# Side-chain replacements in a minibinder against barstar

Target, barstar (barnase inhibitor) from Actinomycetes: MIDLQVRRESRQIVARARGFEWTQELIDLDPAAFPMVAGLCAYLDTVFNQRQIPILLAELERLPTGVIPEPARAEVRRLAALVEEGQHLYLWFCGD

Starting minibinder, 71 residues: SRRLEEAYQRLLEEVARDPEEVEAIRRVYEKYSGLLERLKTPEEGIEAFGKIVFQALELHRERERARAASQ

Predicted starting complex, target first:
């Protein structure tokens, strides 16, 4: 499971959502084509700052449907909006 | 890092059953090694790498069993 959080720079969690499973489709995703998303995994934390959010969202829009389920994509968009609208907020993809 | 590369070579020698599994382990190493090297300690990187490899191999072996059963 890869879980979703918005944190302050202090690492205080200010929002969270249920994420998505780390599946073969994500494991096989080409990092040259999807440099932000392809590195996600259940055993690593991945953190994006505000400037990276537009690039991440563009990758999300062009992902094949089976890689990340639509409910999880909606949660990523919701939490990404908090980061874009806030100050010193970070989007965390939390592995185990 | 040298320790991560040693773990990779050990998995190739001790865990891979055939050339397709060797290739699967190699693809995992190439994809994730840079991320794993940025973890706080080499031990965290080696542990995470092992988990990623065994998950990738489990999925590969499931596909092979399904293929064999359909023949």
């Amino acid at each position: 499971m890869i879980d979703l959080q918005v944190r302050r720079e202090s690492r205080q969690i200010v929002a969270r959502a249920r994420g998505f499973e780390w599946t073969q489709e994500l494991i096989d995703l080409d990092p040259a084509a999807f440099p932000m998303v392809a590195g996600l995994c259940a055993y690593l934390d991945t953190v994006f700052n505000q400037r990276q959010i537009p690039i991440l969202l563009a990758e999300l829009e062009r992902l094949p449907t089976g890689v990340i389920p639509e409910p999880a994509r909606a949660e990523v968009r919701r939490l990404a909006a908090l980061v874009e609208e806030g100050q010193h907020l970070y989007l965390w993809f939390c592995g185990d | 890092s040298r320790r991560l590369e040693e773990a990779y070579q050990r998995l190739l020698e001790e865990v891979a059953r055939d050339p397709e599994e060797v290739e699967a382990i190699r693809r995992v190493y190439e994809k994730y090694s840079g991320l794993l090297e940025r973890l706080k300690t080499p031990e965290e990187g080696i542990e995470a790498f092992g988990k990623i490899v065994f998950q990738a191999l489990e999925l590969h072996r499931e596909r092979e069993r399904a293929r064999a059963a359909s023949q």

The site on barstar comprised a short helix, Q24 to D28, its flanking loops including W22, and a largely loop stretch from A38 to T46. All structures and outcomes here were predicted by computation, not measured.

Each trial altered the template, the best design up to that point. Residues belong to the binder unless assigned to the target.

## Helices 2 and 3 and the target's loops

The first trial, Q55I in helix 3, was predicted to weaken binding. Isoleucine exchanged a polar amide for a branched hydrocarbon, but neither design could be placed reliably on barstar, so contacts offered no explanation.

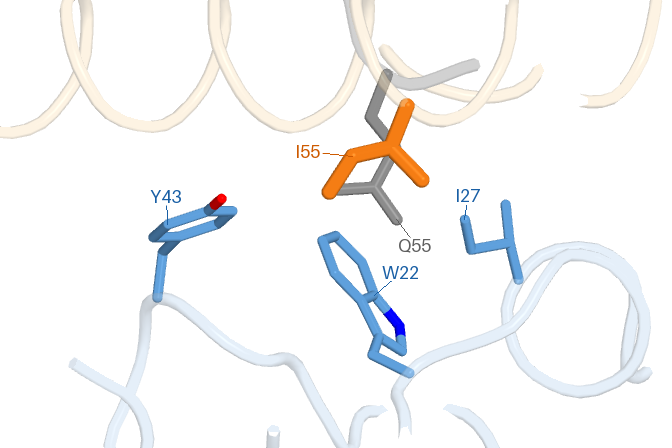
Q55I with target W22, I27 and Y43, showing the old side chain in gray, the new in orange and target residues in blue. These views use one predicted model apiece and draw its polar contacts as dashes; the text goes by what most predictions agree on, which may be fewer bonds.

Between the template and L35K, in helix 2, the variant was by far the better predicted binder, and became the template. The previously uncertain complex now had a defined arrangement, with K35 lying against target L44 and hydrogen-bonding to target T46 and the target's G39 backbone. Lysine probably suited this spot by combining a hydrocarbon stem with the donor tip that leucine lacked.

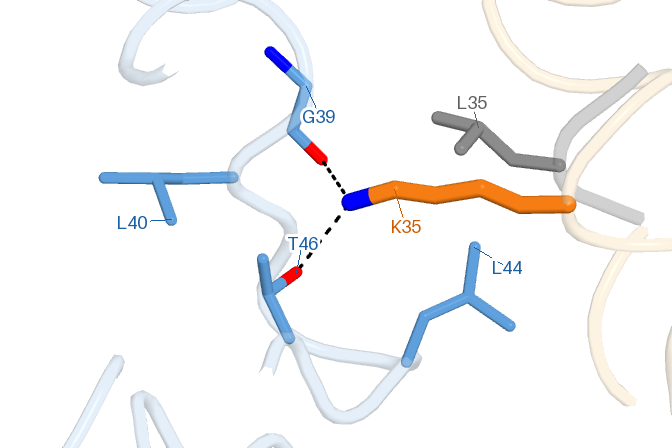
L35K with target G39, L40, L44 and T46.

Y32T with I52T came out as strongly affinity-reducing in the model. Y32 had contacted target W22, G39, C41 and L44 and hydrogen-bonded to the backbone of target A38 and L40, while I52 had nestled against target W22, C41, Y43 and L44. The variant had no reliable placement. Two small threonines presumably could not cover this largely hydrophobic patch, though their effects were inseparable.

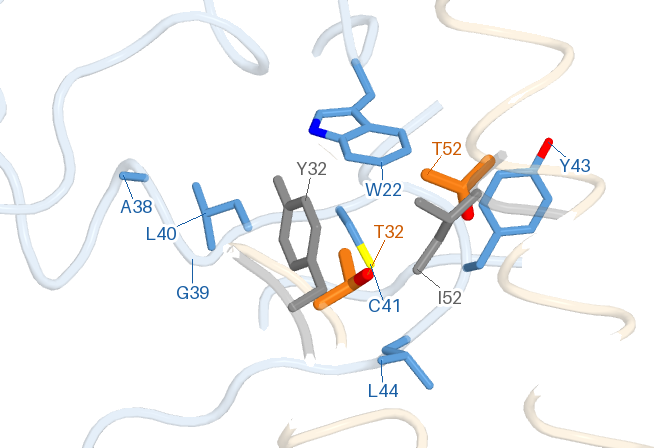
Y32T and I52T with target W22, A38, G39, L40, C41, Y43 and L44.

## Around the target's short helix

According to the prediction, H60L in helix 3 would make binding weaker. Histidine and leucine each only grazed target Q24, so the contacts did not explain the loss.

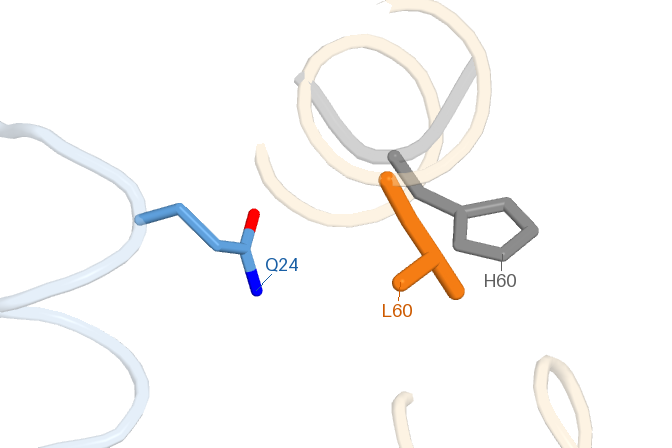
H60L with target Q24.

Set against K31S with R63N, the template was much the better predicted binder. K31 had hydrogen-bonded to the backbone of target L26, I27, L29 and A38 and touched target P31 and A38; R63 had rested on target Q24. The variant could not be positioned with confidence. Serine was probably too short to reach those carbonyls, but R63N may have shared the blame.

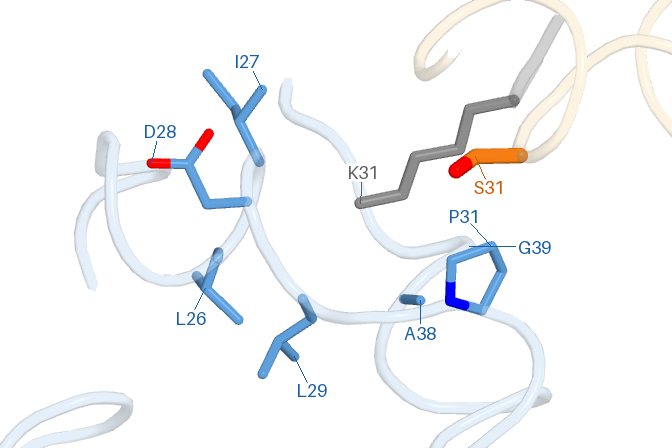
K31S with target L26, I27, D28, L29, P31, A38 and G39.

R27N, in helix 2, was computed to be sharply affinity-reducing. R27 had formed a salt bridge with target D28, and with the shorter, neutral asparagine the whole complex became uncertain. That suggested the charge pair helped anchor the binder.

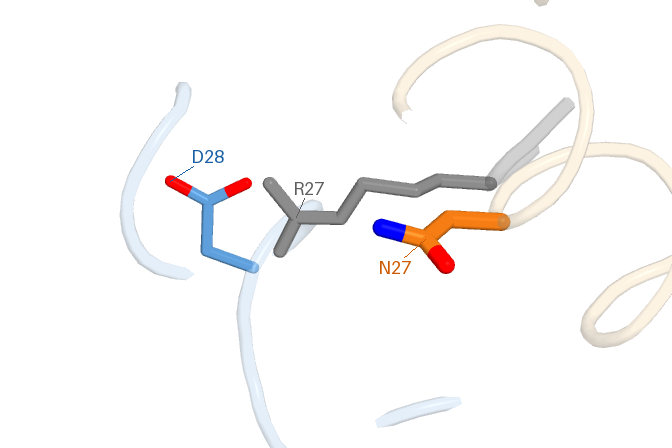
R27N with target D28.

## The target's aromatic rings and D28

K51Y, in helix 3, was expected to make binding weaker. Both side chains lay against target Y43, so an added ring brought no new partner, and the contacts left the penalty unexplained.

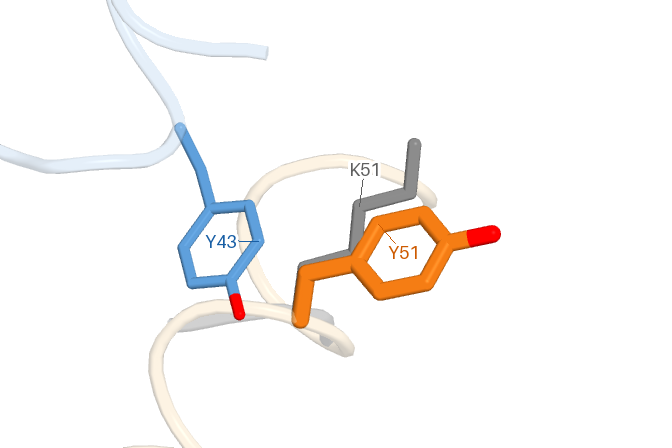
K51Y with target Y43.

Of the template and Q55V, the better modelled binder was the template. Valine kept glutamine's contacts with target W22 and Y43 but lost its hydrogen bond to that tyrosine, and L59 lost touch with target T23. A short, beta-branched residue may have fitted this helical position poorly.

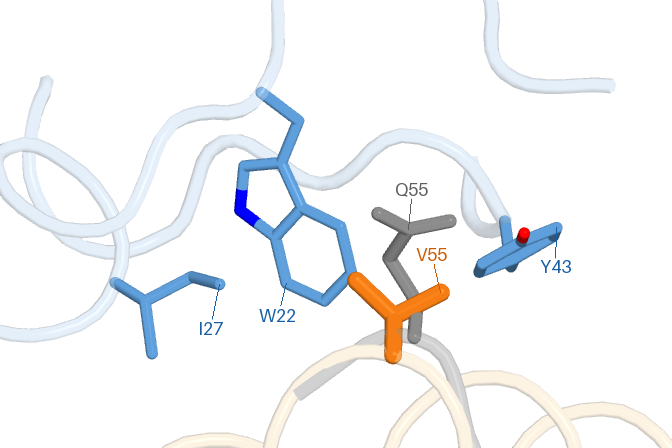
Q55V with target W22, I27 and Y43.

The prediction marked R27P as severely affinity-reducing. Proline made no persistent target contact, the salt bridge to target D28 disappeared, and K31 stopped packing against target A38. Proline may have distorted helix 2, although the missing charge, shared with R27N, offered a simpler explanation.

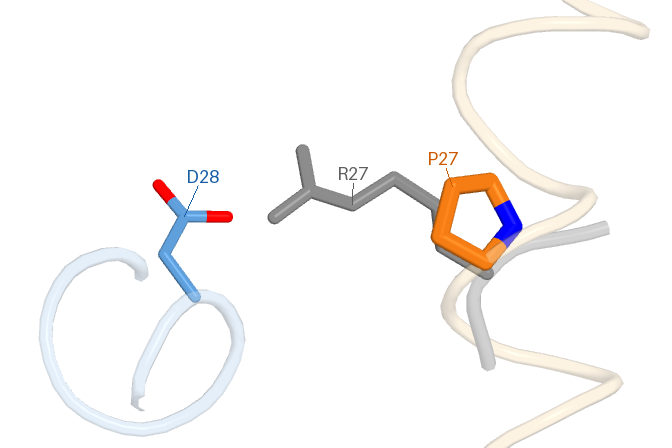
R27P with target D28.

Q55K was predicted to strengthen binding and was carried forward. Lysine lay against target W22 and Y43 as glutamine had, but without the hydrogen bond, which thus appeared dispensable. A long, flexible cation can interact favorably with aromatic rings, perhaps explaining why it fared better than valine or isoleucine had.

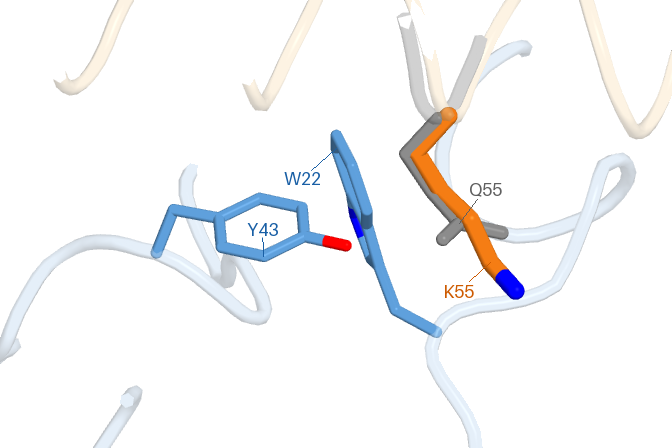
Q55K with target W22 and Y43.

Between the new template and R27K, neither was the clearly better predicted binder, and arginine stayed. Lysine preserved the salt bridge to target D28. Taken with asparagine and proline, this suggested that position 27 needed a positive charge on a long side chain.

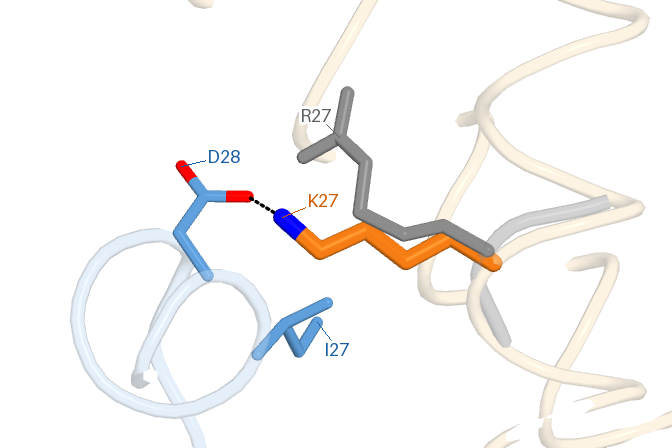
R27K with target I27 and D28.

## The hydrophobic patch and its rim

I52W was modelled as affinity-reducing. Tryptophan retained isoleucine's contacts with target W22, C41, Y43 and L44 and added a hydrogen bond to the target's A42 backbone. Its neighbors rearranged, however: K35 and L36 lost their packing against target L44, A48 gained it, and K35 settled against target G39 and C41. The bulky ring may have disturbed more than its new bond repaid.

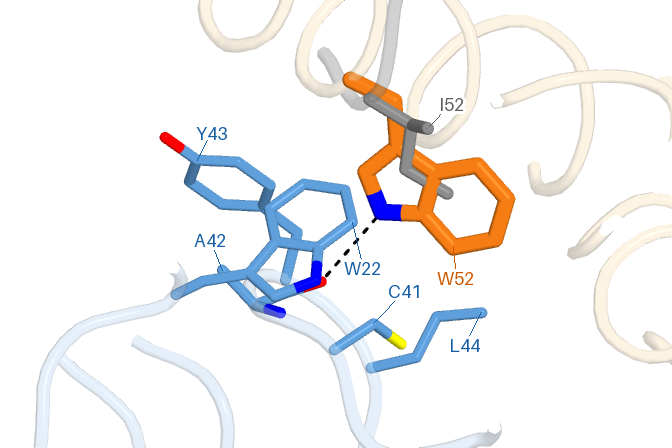
I52W with target W22, C41, A42, Y43 and L44.

On the next prediction, A24Q with F49L would make binding stronger, and both entered the template. In helix 2, where alanine had made no lasting contact, the binder's Q24 hydrogen-bonded to the target's Q24, and V28 gained contact with target I27. Position 49, in helix 3, engaged the target steadily in neither form. The longer polar side chain was a plausible contributor, but F49L could have helped indirectly, and neither was tested alone.

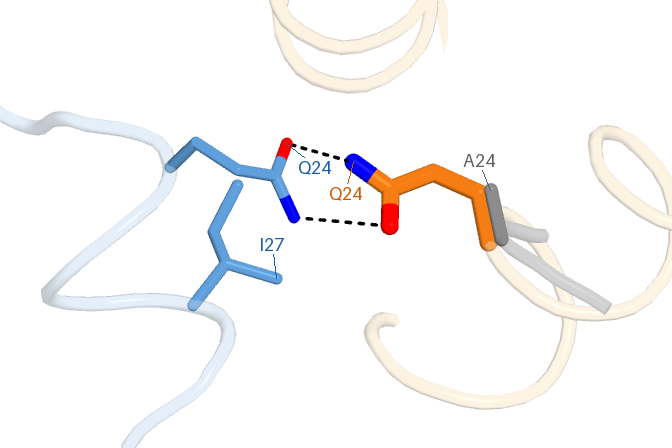
A24Q with target Q24 and I27.

Compared with L36I plus L59H, the template remained the better predicted binder. Isoleucine kept leucine's contact with target L44. Histidine kept those with target T23 and Q24 and added a hydrogen bond to the target's W22 backbone, while V28 parted from target I27. Poorer packing may have outweighed the bond, with either replacement possibly responsible.

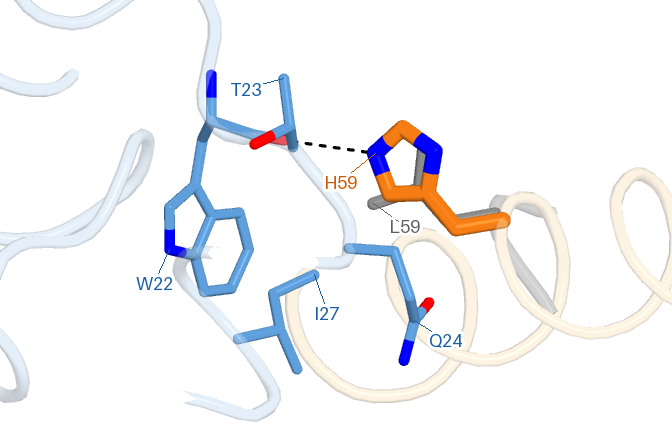
L59H with target W22, T23, Q24 and I27.

A48L, in helix 3, was computed to be roughly affinity-neutral and was not kept. Like alanine, leucine only brushed target Y43 and L44, and L39 lost its contact with target L44. Extra bulk at this edge apparently found little to cover.

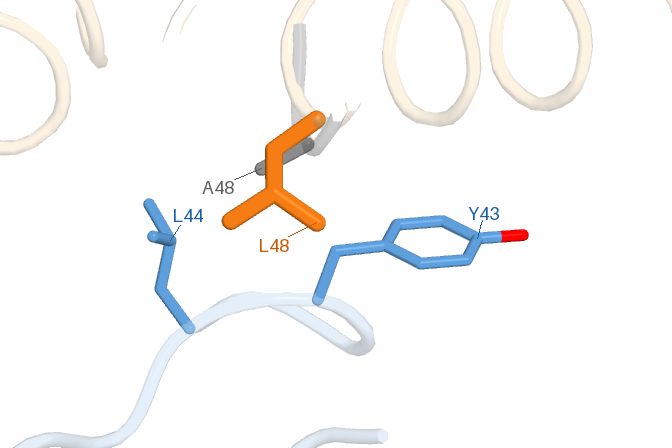
A48L with target Y43 and L44.

K51R with K55P was predicted to weaken binding. Arginine only skimmed target Y43, where K51 had packed, and proline kept that tyrosine but lost target W22, which L59 picked up. Also lost were the contacts of V28 with target I27 and L39 with target L44, and the hydrogen bond from Y32 to the target's A38 backbone. Such scattered changes would fit proline distorting helix 3, though the trial did not isolate it.

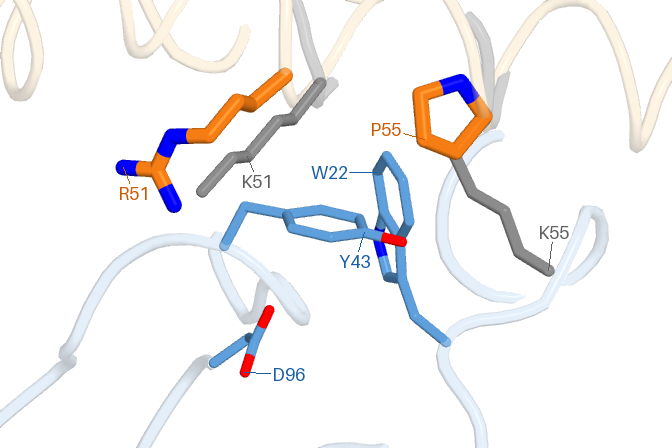
K55P and K51R with target W22, Y43 and D96.

## The whole interface

The best design carried A24Q, L35K, F49L and Q55K. Its interface was confidently modelled, and its predicted binding was far better than the starting design's.

Its sequence: SRRLEEAYQRLLEEVARDPEEVEQIRRVYEKYSGKLERLKTPEEGIEALGKIVFKALELHRERERARAASQ

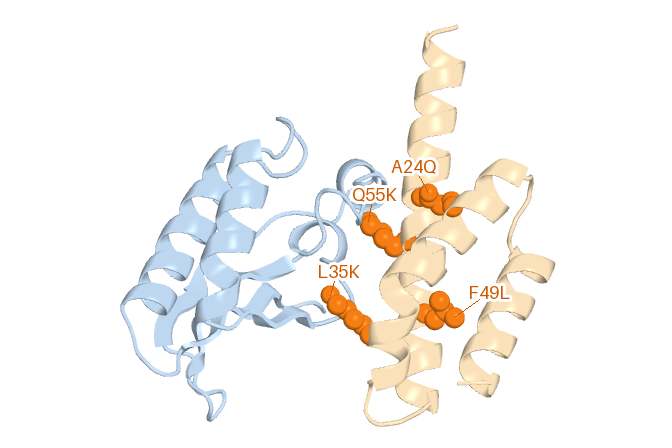
The final complex, with barstar pale blue, the binder pale orange and side chains differing from the start as orange spheres.

On helix 2, the predictions favored arginine or lysine at 27 for target D28, and lysine at 35 for target G39, L44 and T46. Paired replacements also supported lysine at 31 and tyrosine at 32, both bonding to the target's backbone, and glutamine at 24 together with leucine at 49 in helix 3.

Against the target's W22, C41, Y43 and L44, they favored a medium-sized hydrophobic residue, isoleucine, at 52, with lysines at 51 and 55 beside the rings. In the final model, V28, L36, L39 and L59 supplied further packing, and R63 formed another salt bridge to target D28.

The predictions disfavored a neutral residue at 27, beta-branched residues at 55, large aromatics at 51 or 52, leucine at 60, and the variants with proline in either helix. An added hydrogen bond brought no predicted gain where neighboring packing was lost.